The target is the flagellar assembly factor FliW.

Target sequence: MNSSNKKETLIDFPRGIPGFEEYKTFKLIEDEEDSLLANLIAAEDGQAGFILFRIQLYLADYLVKIEFAEEEASLLEIRPTDTPEVWTILTLCQSDLSKTTANLRAPVIINRRTRKGAQFVLNDDSYSSRYPLFADLAASSDQCSAKLPERG

Starting minibinder sequence: LRLYERRGIAEEEEVFPVSYEEGTEEEVNEVMEELFELFLELISRKTGFSVEEVRSLIKTGKKENPEKFYEMIYLLNQ

Co-folded model of the target and the binder:
């Protein structure tokens, strides 16, 4: 048996995801063993999907304090004994995956106990929405912009 | 500050899962596998463990060698 058999978990997103608010239920597809990555796709039709990186293992100083407003914690039904998961959405560079960026400004939080998730925008401008995860590895090559829009 | 204020599929500020615009589930899996290898290299550089050690620790090390797994996590989070 391929022990990388993927595990699918249905996660309720009560407010959807910004830009995709019509979708309230997503499948989180991940390797059964401690994975760094997951695929999050709309459960209804698979027409909205994201590659997520489990940032909480990698950048602890990013995650020192994620504070939720009381309403946000209530949305996910977070209790003091819960350990919500923190994921970031990745933006890929087609010609060079080492140029992949992560949206540290707006993590996706999943409470595994309640199977509820949400994307929250952090108030601190110091968090990059396009953090270059692999900058150290790509130091010897030109940045692949994939012709990144100069003026978005 | 509206980092990702979007309606529908607009531009490349988001992860584009290969499955709904560019390919099949197999193509998404191939991309994720390549990304996984890049993460192993990055973790290896930050911790000093070899890529093969990092791979083993990520896949099975929490169960089979928890002391070394948590050492790796500690070094990542100095």
């Amino acid at each position: 048996m391929n022990s990388s058999n993927k595990k699918e978990t249905l996660i309720d997103f009560p407010r959807g995801i910004p830009g995709f608010e019509e979708y309230k239920t997503f499948k989180l597809i991940e390797d059964e063993e401690d994975s760094l990555l997951a695929n999050l796709i709309a459960a209804e039709d698979g027409q909205a999907g994201f590659i997520l990186f489990r940032i909480q293992l990698y950048l602890a100083d990013y995650l020192v304090k994620i504070e939720f407003a009381e309403e946000e914690a209530s949305l996910l039904e977070i209790r003091p004994t819960d350990t919500p998961e923190v994921w970031t959405i990745l933006t890929l560079c087609q010609s060079d995956l080492s140029k992949t960026t992560a949206n540290l400004r707006a993590p996706v939080i999943i409470n595994r106990r309640t199977r509820k998730g949400a994307q929250f925008v952090l108030n601190d401008d110091s968090y990059s929405s396009r953090y270059p995860l692999f900058a150290d590895l790509a130091a010897s090559s030109d940045q692949c912009s994939a012709k990144l829009p100069e003026r978005g | 500050l509206r980092l990702y204020e979007r309606r529908g599929i607009a531009e490349e500020e988001e992860v584009f899962p290969v499955s709904y615009e560019e390919g099949t589930e197999e193509e998404v899996n191939e991309v994720m596998e390549e990304l996984f290898e890049l993460f192993l290299e990055l973790i290896s550089r930050k911790t000093g463990f070899s890529v093969e050690e990092v791979r083993s620790l990520i896949k099975t090390g929490k169960k089979e060698n928890p002391e070394k797994f948590y050492e790796m996590i500690y070094l990542l989070n100095q």

All structures and effects described here are model-based predictions, and none has been tested experimentally.

The first candidate is E12->F + E34->K + K46->M. In the binder's first helix, E34 rests against target L97 and K46 against target Y58; E12, in its N-terminal loop, has no steady partner. Annotation for the binder: these replacements leave predicted binding about the same. K34 still meets target L97, suggesting that charge matters little there, while F12 and M46 make no lasting contact. The starting sequence remains the working design.

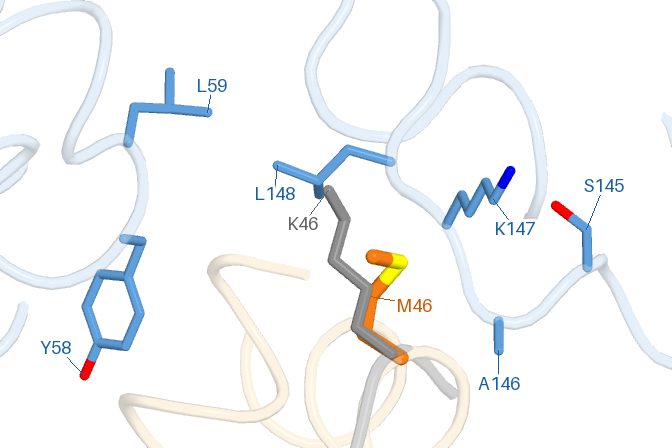
K46->M near target Y58 and L59, with the old side chain gray, the new one orange and target residues blue. Throughout, dashed lines are the polar contacts of just the one model drawn; the text goes by what most predictions agree on, which may be fewer bonds.

Next is P17->A + F39->Y. Loop residue P17 grazes target G49 and F50, and F39, in the first helix, sits among target L36, L37, F53, L133 and F134. Against the working design, the prediction is logged as equivalent. A17 reaches target F20, while Y39 gains target Y58 but loses L37, L133 and F134. Gains and losses may cancel.

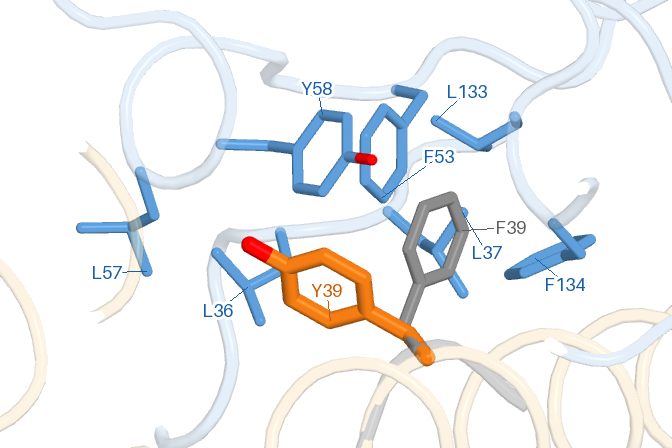
F39->Y among target L36, L37, F53, Y58, L133 and F134.

Y4->M + E25->W replaces a loop tyrosine lying against target P18 and Q119, and a first-helix glutamate without a steady partner. Entry for this pair: predicted binding is essentially unchanged. M4 lets go of the target and W25 finds target I29, possibly trading one hydrophobic contact for another.

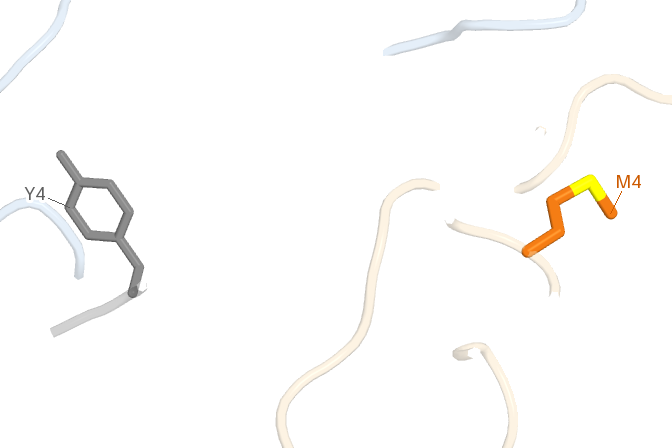
Y4->M, with the old binder overlaid on the new pose and no target residue close enough to draw.

In E13->I + Y20->Q + L38->Y, loop residue E13 has a backbone hydrogen bond to target T91, Y20 touches target G49, and helical L38 meets target L97 and F134. When these are applied, modelled binding should stay about level. I13 moves to target A106 and Q119, Q20 disengages, and Y38 adds target S98. The loop seems able to swap partners at little cost.

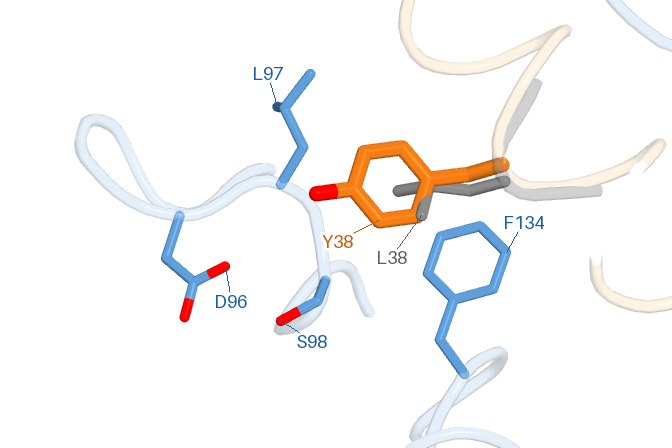
L38->Y beside target D96, L97, S98 and F134.

L3->F + E14->I + E25->K alters loop residues L3, against target R105, and E14, which skims target I89, L90 and T91, along with the unengaged E25. The computed binding call is no real change. F3 settles on target F20 and I14 pairs its backbone with target L92, but with the pose shifted, these contacts may only substitute for earlier ones.

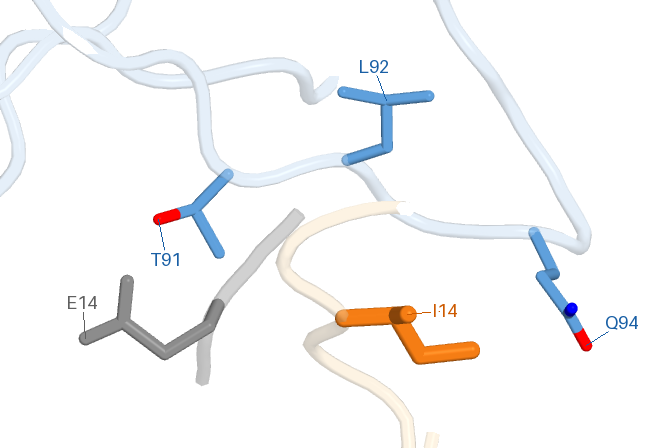
E14->I near target T91, L92 and Q94, with the old binder overlaid on the new pose.

L38->F + R45->I + I58->V changes helical positions: L38 touches target L97 and F134, R45 target L137, and I58, in the second helix, target L36. Annotation: the binder is predicted to bind much as before. All keep their partners. F38 adds target S98 and L137, I45 adds target S140, and V58 makes a backbone hydrogen bond to target S35. Binder V15 leaves target F50, perhaps offsetting the extra packing.

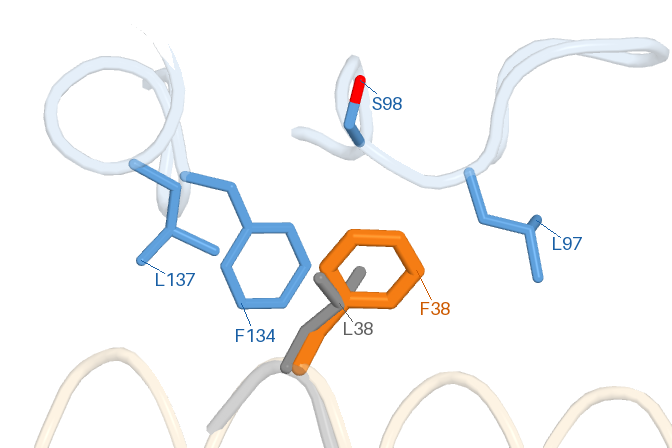
L38->F beside target L97, S98, F134 and L137.

L1->Y + L76->K replaces the unengaged first residue and a third-helix leucine resting on target Y58. Against the working design, the prediction is logged as worse. Y1 only brushes target Q94, and K76 lies against target A60 and D61 instead of Y58. Binder N77 loses its hydrogen bond to the target A60 backbone, and binder L42 leaves target L137. Putting a charge where leucine covered an aromatic ring is a plausible cause, though it is not tested alone.

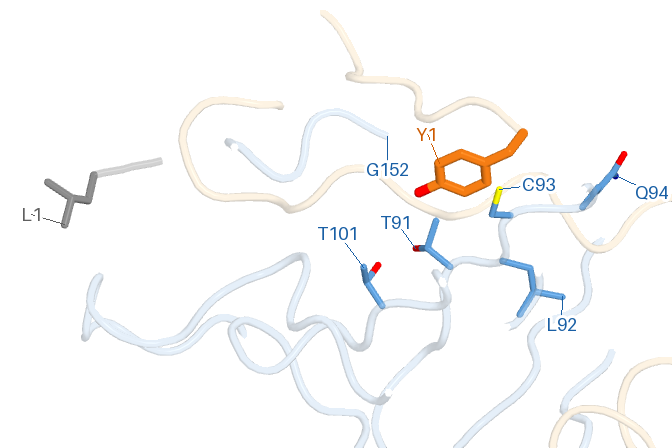
L1->Y near target T91, L92, C93 and Q94, with the old binder overlaid on the new pose.

In F16->T + K62->R, loop residue F16 lightly touches target L90 and L92, and second-helix K62 grazes target D34. Entry for this pair: relative to the working design, predicted binding improves. The pose shifts, but T16 has no steady partner and R62 only brushes target L57, so their contacts do not explain the gain. Both replacements enter the working design.

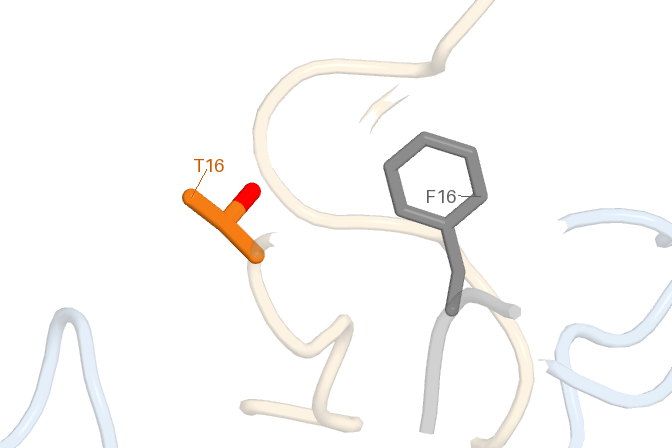
F16->T, with the old binder overlaid on the new pose and no target residue within drawing range.

P17->Y + Y20->F + F39->L follows. P17 now lies against target I17, P18, F20 and F50, Y20 hydrogen-bonds to target N39 and G49, and F39 occupies the hydrophobic patch around target F53. With these applied, modelled binding should hold roughly steady. Y17 keeps only target F50, while binder F20 meets target I41 and pairs backbones with target G46. L39 retains all of phenylalanine's partners, suggesting that the patch does not require an aromatic ring.

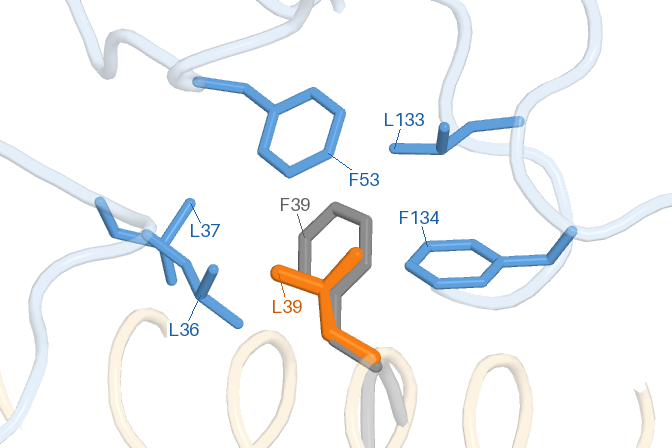
F39->L among target L36, L37, F53, L133 and F134.

R7->F + F39->Y replaces a loop arginine lying on target F20 and the phenylalanine in that same patch. The computed binding call is a loss. F7 finds no steady partner, and Y39 gives up target L37 and L133. Its hydroxyl may fit poorly among nonpolar side chains, although tyrosine was tolerated earlier alongside P17->A, so any cost appears to depend on context.

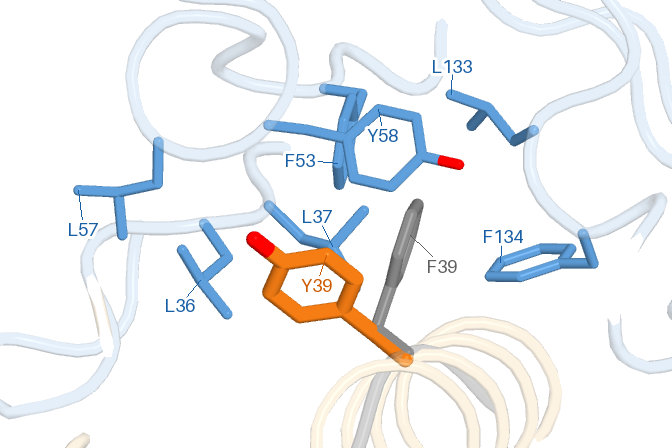
F39->Y beside target L36, L37, F53, L133 and F134.

E14->F + F39->Y pairs that replacement with one at E14, which has a backbone hydrogen bond to target S129. Annotation: the pair is predicted to make the binder bind worse. F14 lies against target T91 and C93, and Y39 again loses target L37 and L133 while reaching Y58. Binder L35 also leaves target L92 and L97. The recurrence casts suspicion on tyrosine without isolating it.

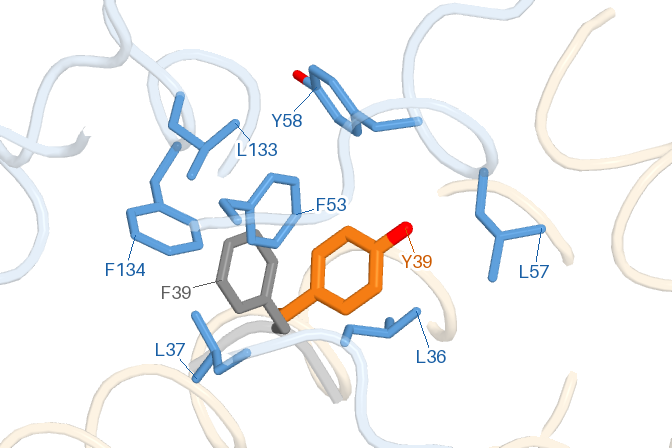
F39->Y with target L37, F53, L57, Y58 and L133.

In R7->I + E41->R + I58->Y, R7 touches target F20, first-helix E41 target L137, and I58 target L36. Against the working design, the prediction is logged as equivalent. I7 and R41 disengage, whereas Y58 keeps target L36, adds L57, and hydrogen-bonds with target S35 and L57. The larger side chain may compensate for the lost contacts.

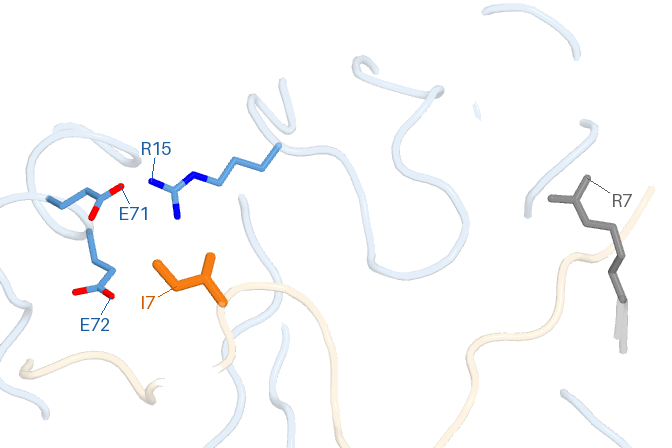
R7->I near target R15, E71 and E72, with the old binder overlaid on the new pose.

Y4->K + P17->A + V18->I lies wholly in the loop. Y4 grazes target L92, P17 rests on target I17, P18, F20 and F50, and V18 skims target F50, I89 and T91. Entry for this set: predicted binding improves. K4 is free, A17 keeps target F20 and F50, and I18 touches target I51 while pairing its backbone with target G49. Binder V15 gains a backbone pairing with target L92, and binder E14 a salt bridge to target R130. Removing proline's constraint may let the loop lie along the target like a strand, though P17->A brought no net gain alongside F39->Y. All three replacements join the working design.

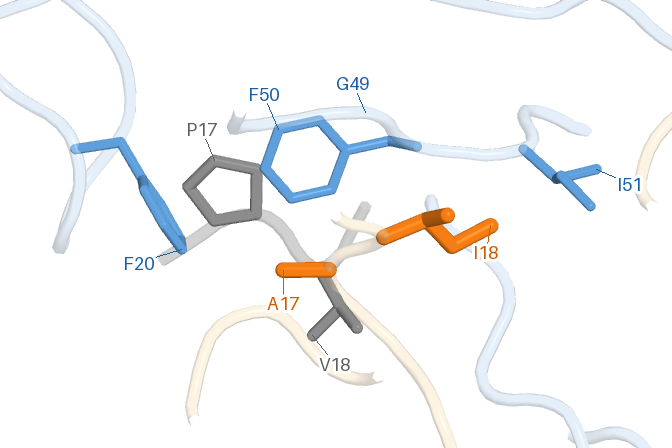
P17->A + V18->I near target F20, G49, F50 and I51, with the old binder overlaid on the new pose.

In L1->S + F36->M, L1 brushes target Q94 and L97, and first-helix F36 lies against target D34 and L36. When the pair is applied, modelled binding should remain much the same. S1 still grazes target Q94, and M36 meets target L36 and L37 without moving the pose. A flexible nonpolar chain seems an adequate stand-in for the ring.

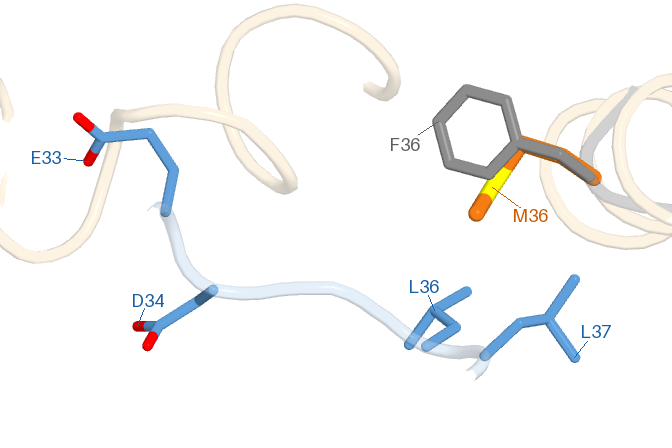
F36->M beside target E33, D34, L36 and L37.

Next is I18->N + Y20->W + I43->Q. I18 holds target G49 and I51, Y20 touches target I41 and bonds through its backbone to target G46 and Q47, and first-helix I43 grazes target L36. The computed binding call is a large loss. N18 keeps only glancing contacts, W20 moves to target I51, and Q43 has no steady partner. The backbone bonds at binder positions 18 and 20 vanish, as do the links from binder E14 to target R130 and binder T16 to target T91. A polar residue at 18 and a bulkier ring at 20 may together pull the loop out of register.

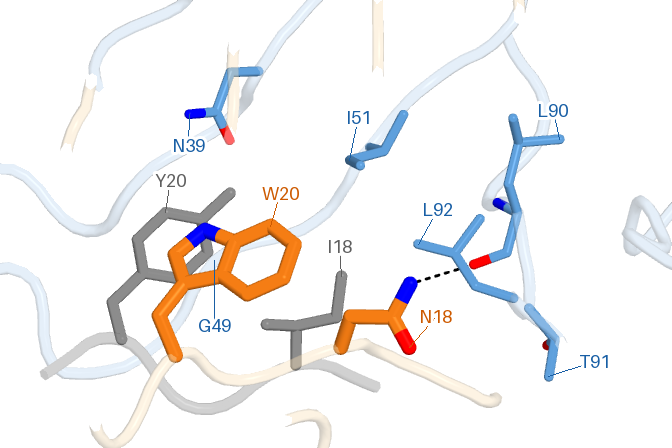
I18->N + Y20->W near target N39, G49, I51 and T91, with the old binder overlaid on the new pose.

A17->E + S19->P replaces the alanine against target F20 and F50 and a loop serine hydrogen-bonded to target Q47. Against the working design, the prediction is logged as worse. E17 only skims target A48, G49 and F50, P19 disengages, and binder V15 loses its pairing with target L92. A carboxylate probably suits the aromatic surface poorly, and proline both lacks serine's hydrogen-bond donors and restricts the backbone.

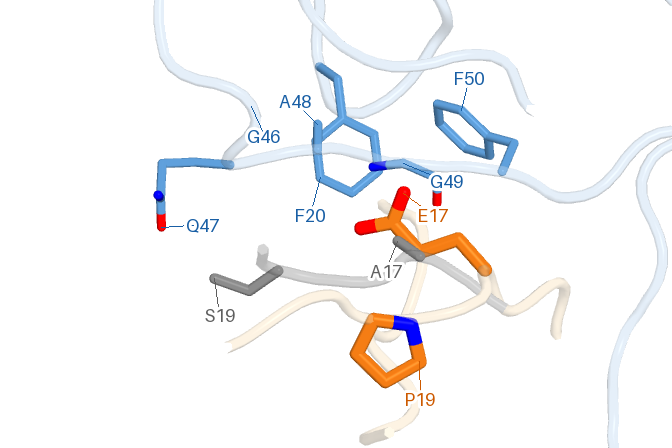
A17->E + S19->P beside target F20, Q47, G49 and F50.

In T16->L + I58->L, T16 now hydrogen-bonds to target T91, and I58 rests on target L36. Entry for this pair: predicted binding deteriorates. L58 keeps its partner, but L16 moves to target P18 and V121, with backbone hydrogen bonds to target N103 and Q119. Binder V15 parts from target L92 and Q94. A large hydrophobic residue at 16 may favor a poorer loop placement, consistent with the earlier gain when phenylalanine was replaced.

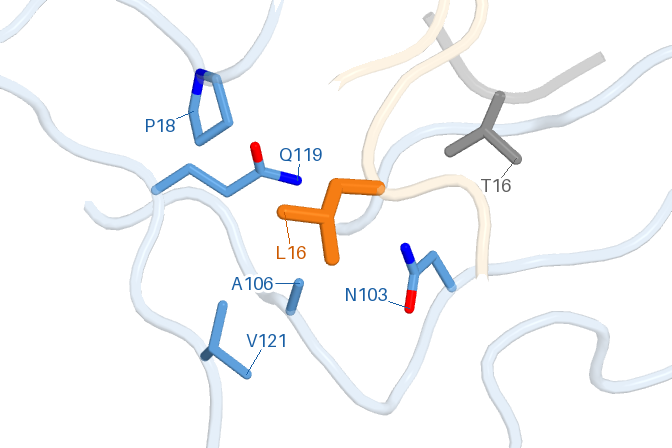
T16->L near target P18, N103, Q119 and V121, with the old binder overlaid on the new pose.

I18->V + F39->L + I43->F alters I18, on target G49 and I51, F39, in the patch around target F53, and I43, just reaching target L36. With these applied, modelled binding should stay about level. V18 loses target I51 but keeps the backbone bond to G49, L39 retains the whole patch, and F43 meets target L36 and Y58. Backbone pairing may matter more at 18 than isoleucine's extra carbon. The working design is unchanged.

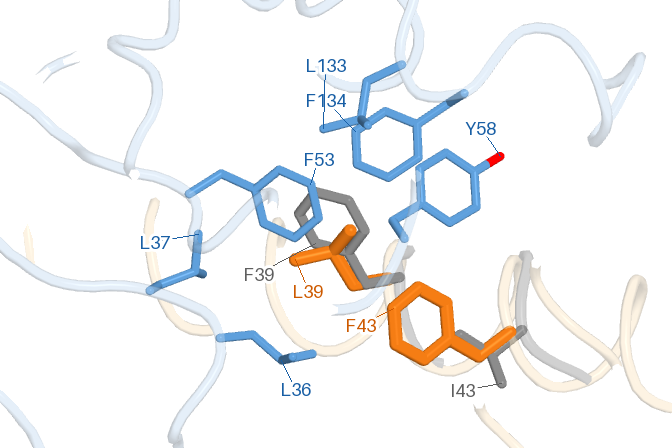
F39->L + I43->F among target L36, L37, F53, Y58, L133 and F134.

The best design carries Y4->K + F16->T + P17->A + V18->I + K62->R. It is predicted to bind far better than the start, with a confidently modelled interface.

Final sequence: LRLKERRGIAEEEEVTAISYEEGTEEEVNEVMEELFELFLELISRKTGFSVEEVRSLIKTGRKENPEKFYEMIYLLNQ

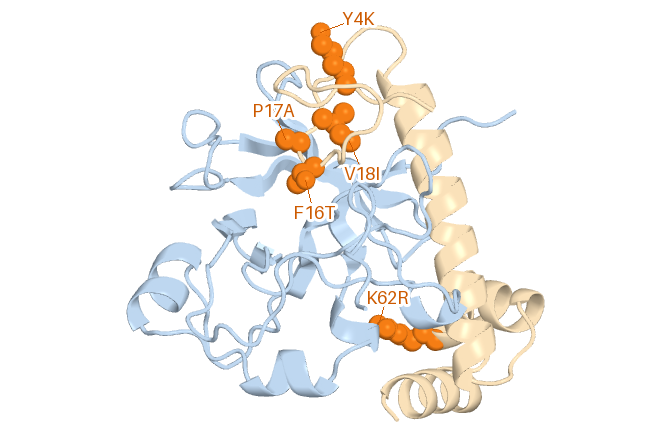
The final complex, with the target pale blue, the binder pale orange and side chains that differ from the start as orange spheres.

The predictions favor a binder that offers FliW a hydrophobic helix face and an extended, hydrogen-bonded loop, though every preference is inferred from grouped replacements. On the helix, binder M32, L35, L38, F39 and L42 cover a surface that includes target L36, L37, I51, F53, L97 and F134. Phenylalanine or leucine suits position 39, methionine is tolerated at 36 and aromatic rings at 38. The other helices add nonpolar contacts, from binder I58 to target L36 and binder L76 to target Y58.

In the loop, the predictions favor backbone pairing of binder 15, 18 and 20 with target L92, G49 and G46, respectively. This goes with small polar side chains at 16 and 19, alanine at 17, isoleucine or valine at 18, and glutamate at 14 facing target R130. They disfavor combinations that put a large hydrophobic residue at 16, glutamate at 17 with proline at 19, asparagine at 18 with tryptophan at 20, or lysine at 76, and, less consistently, tyrosine at 39.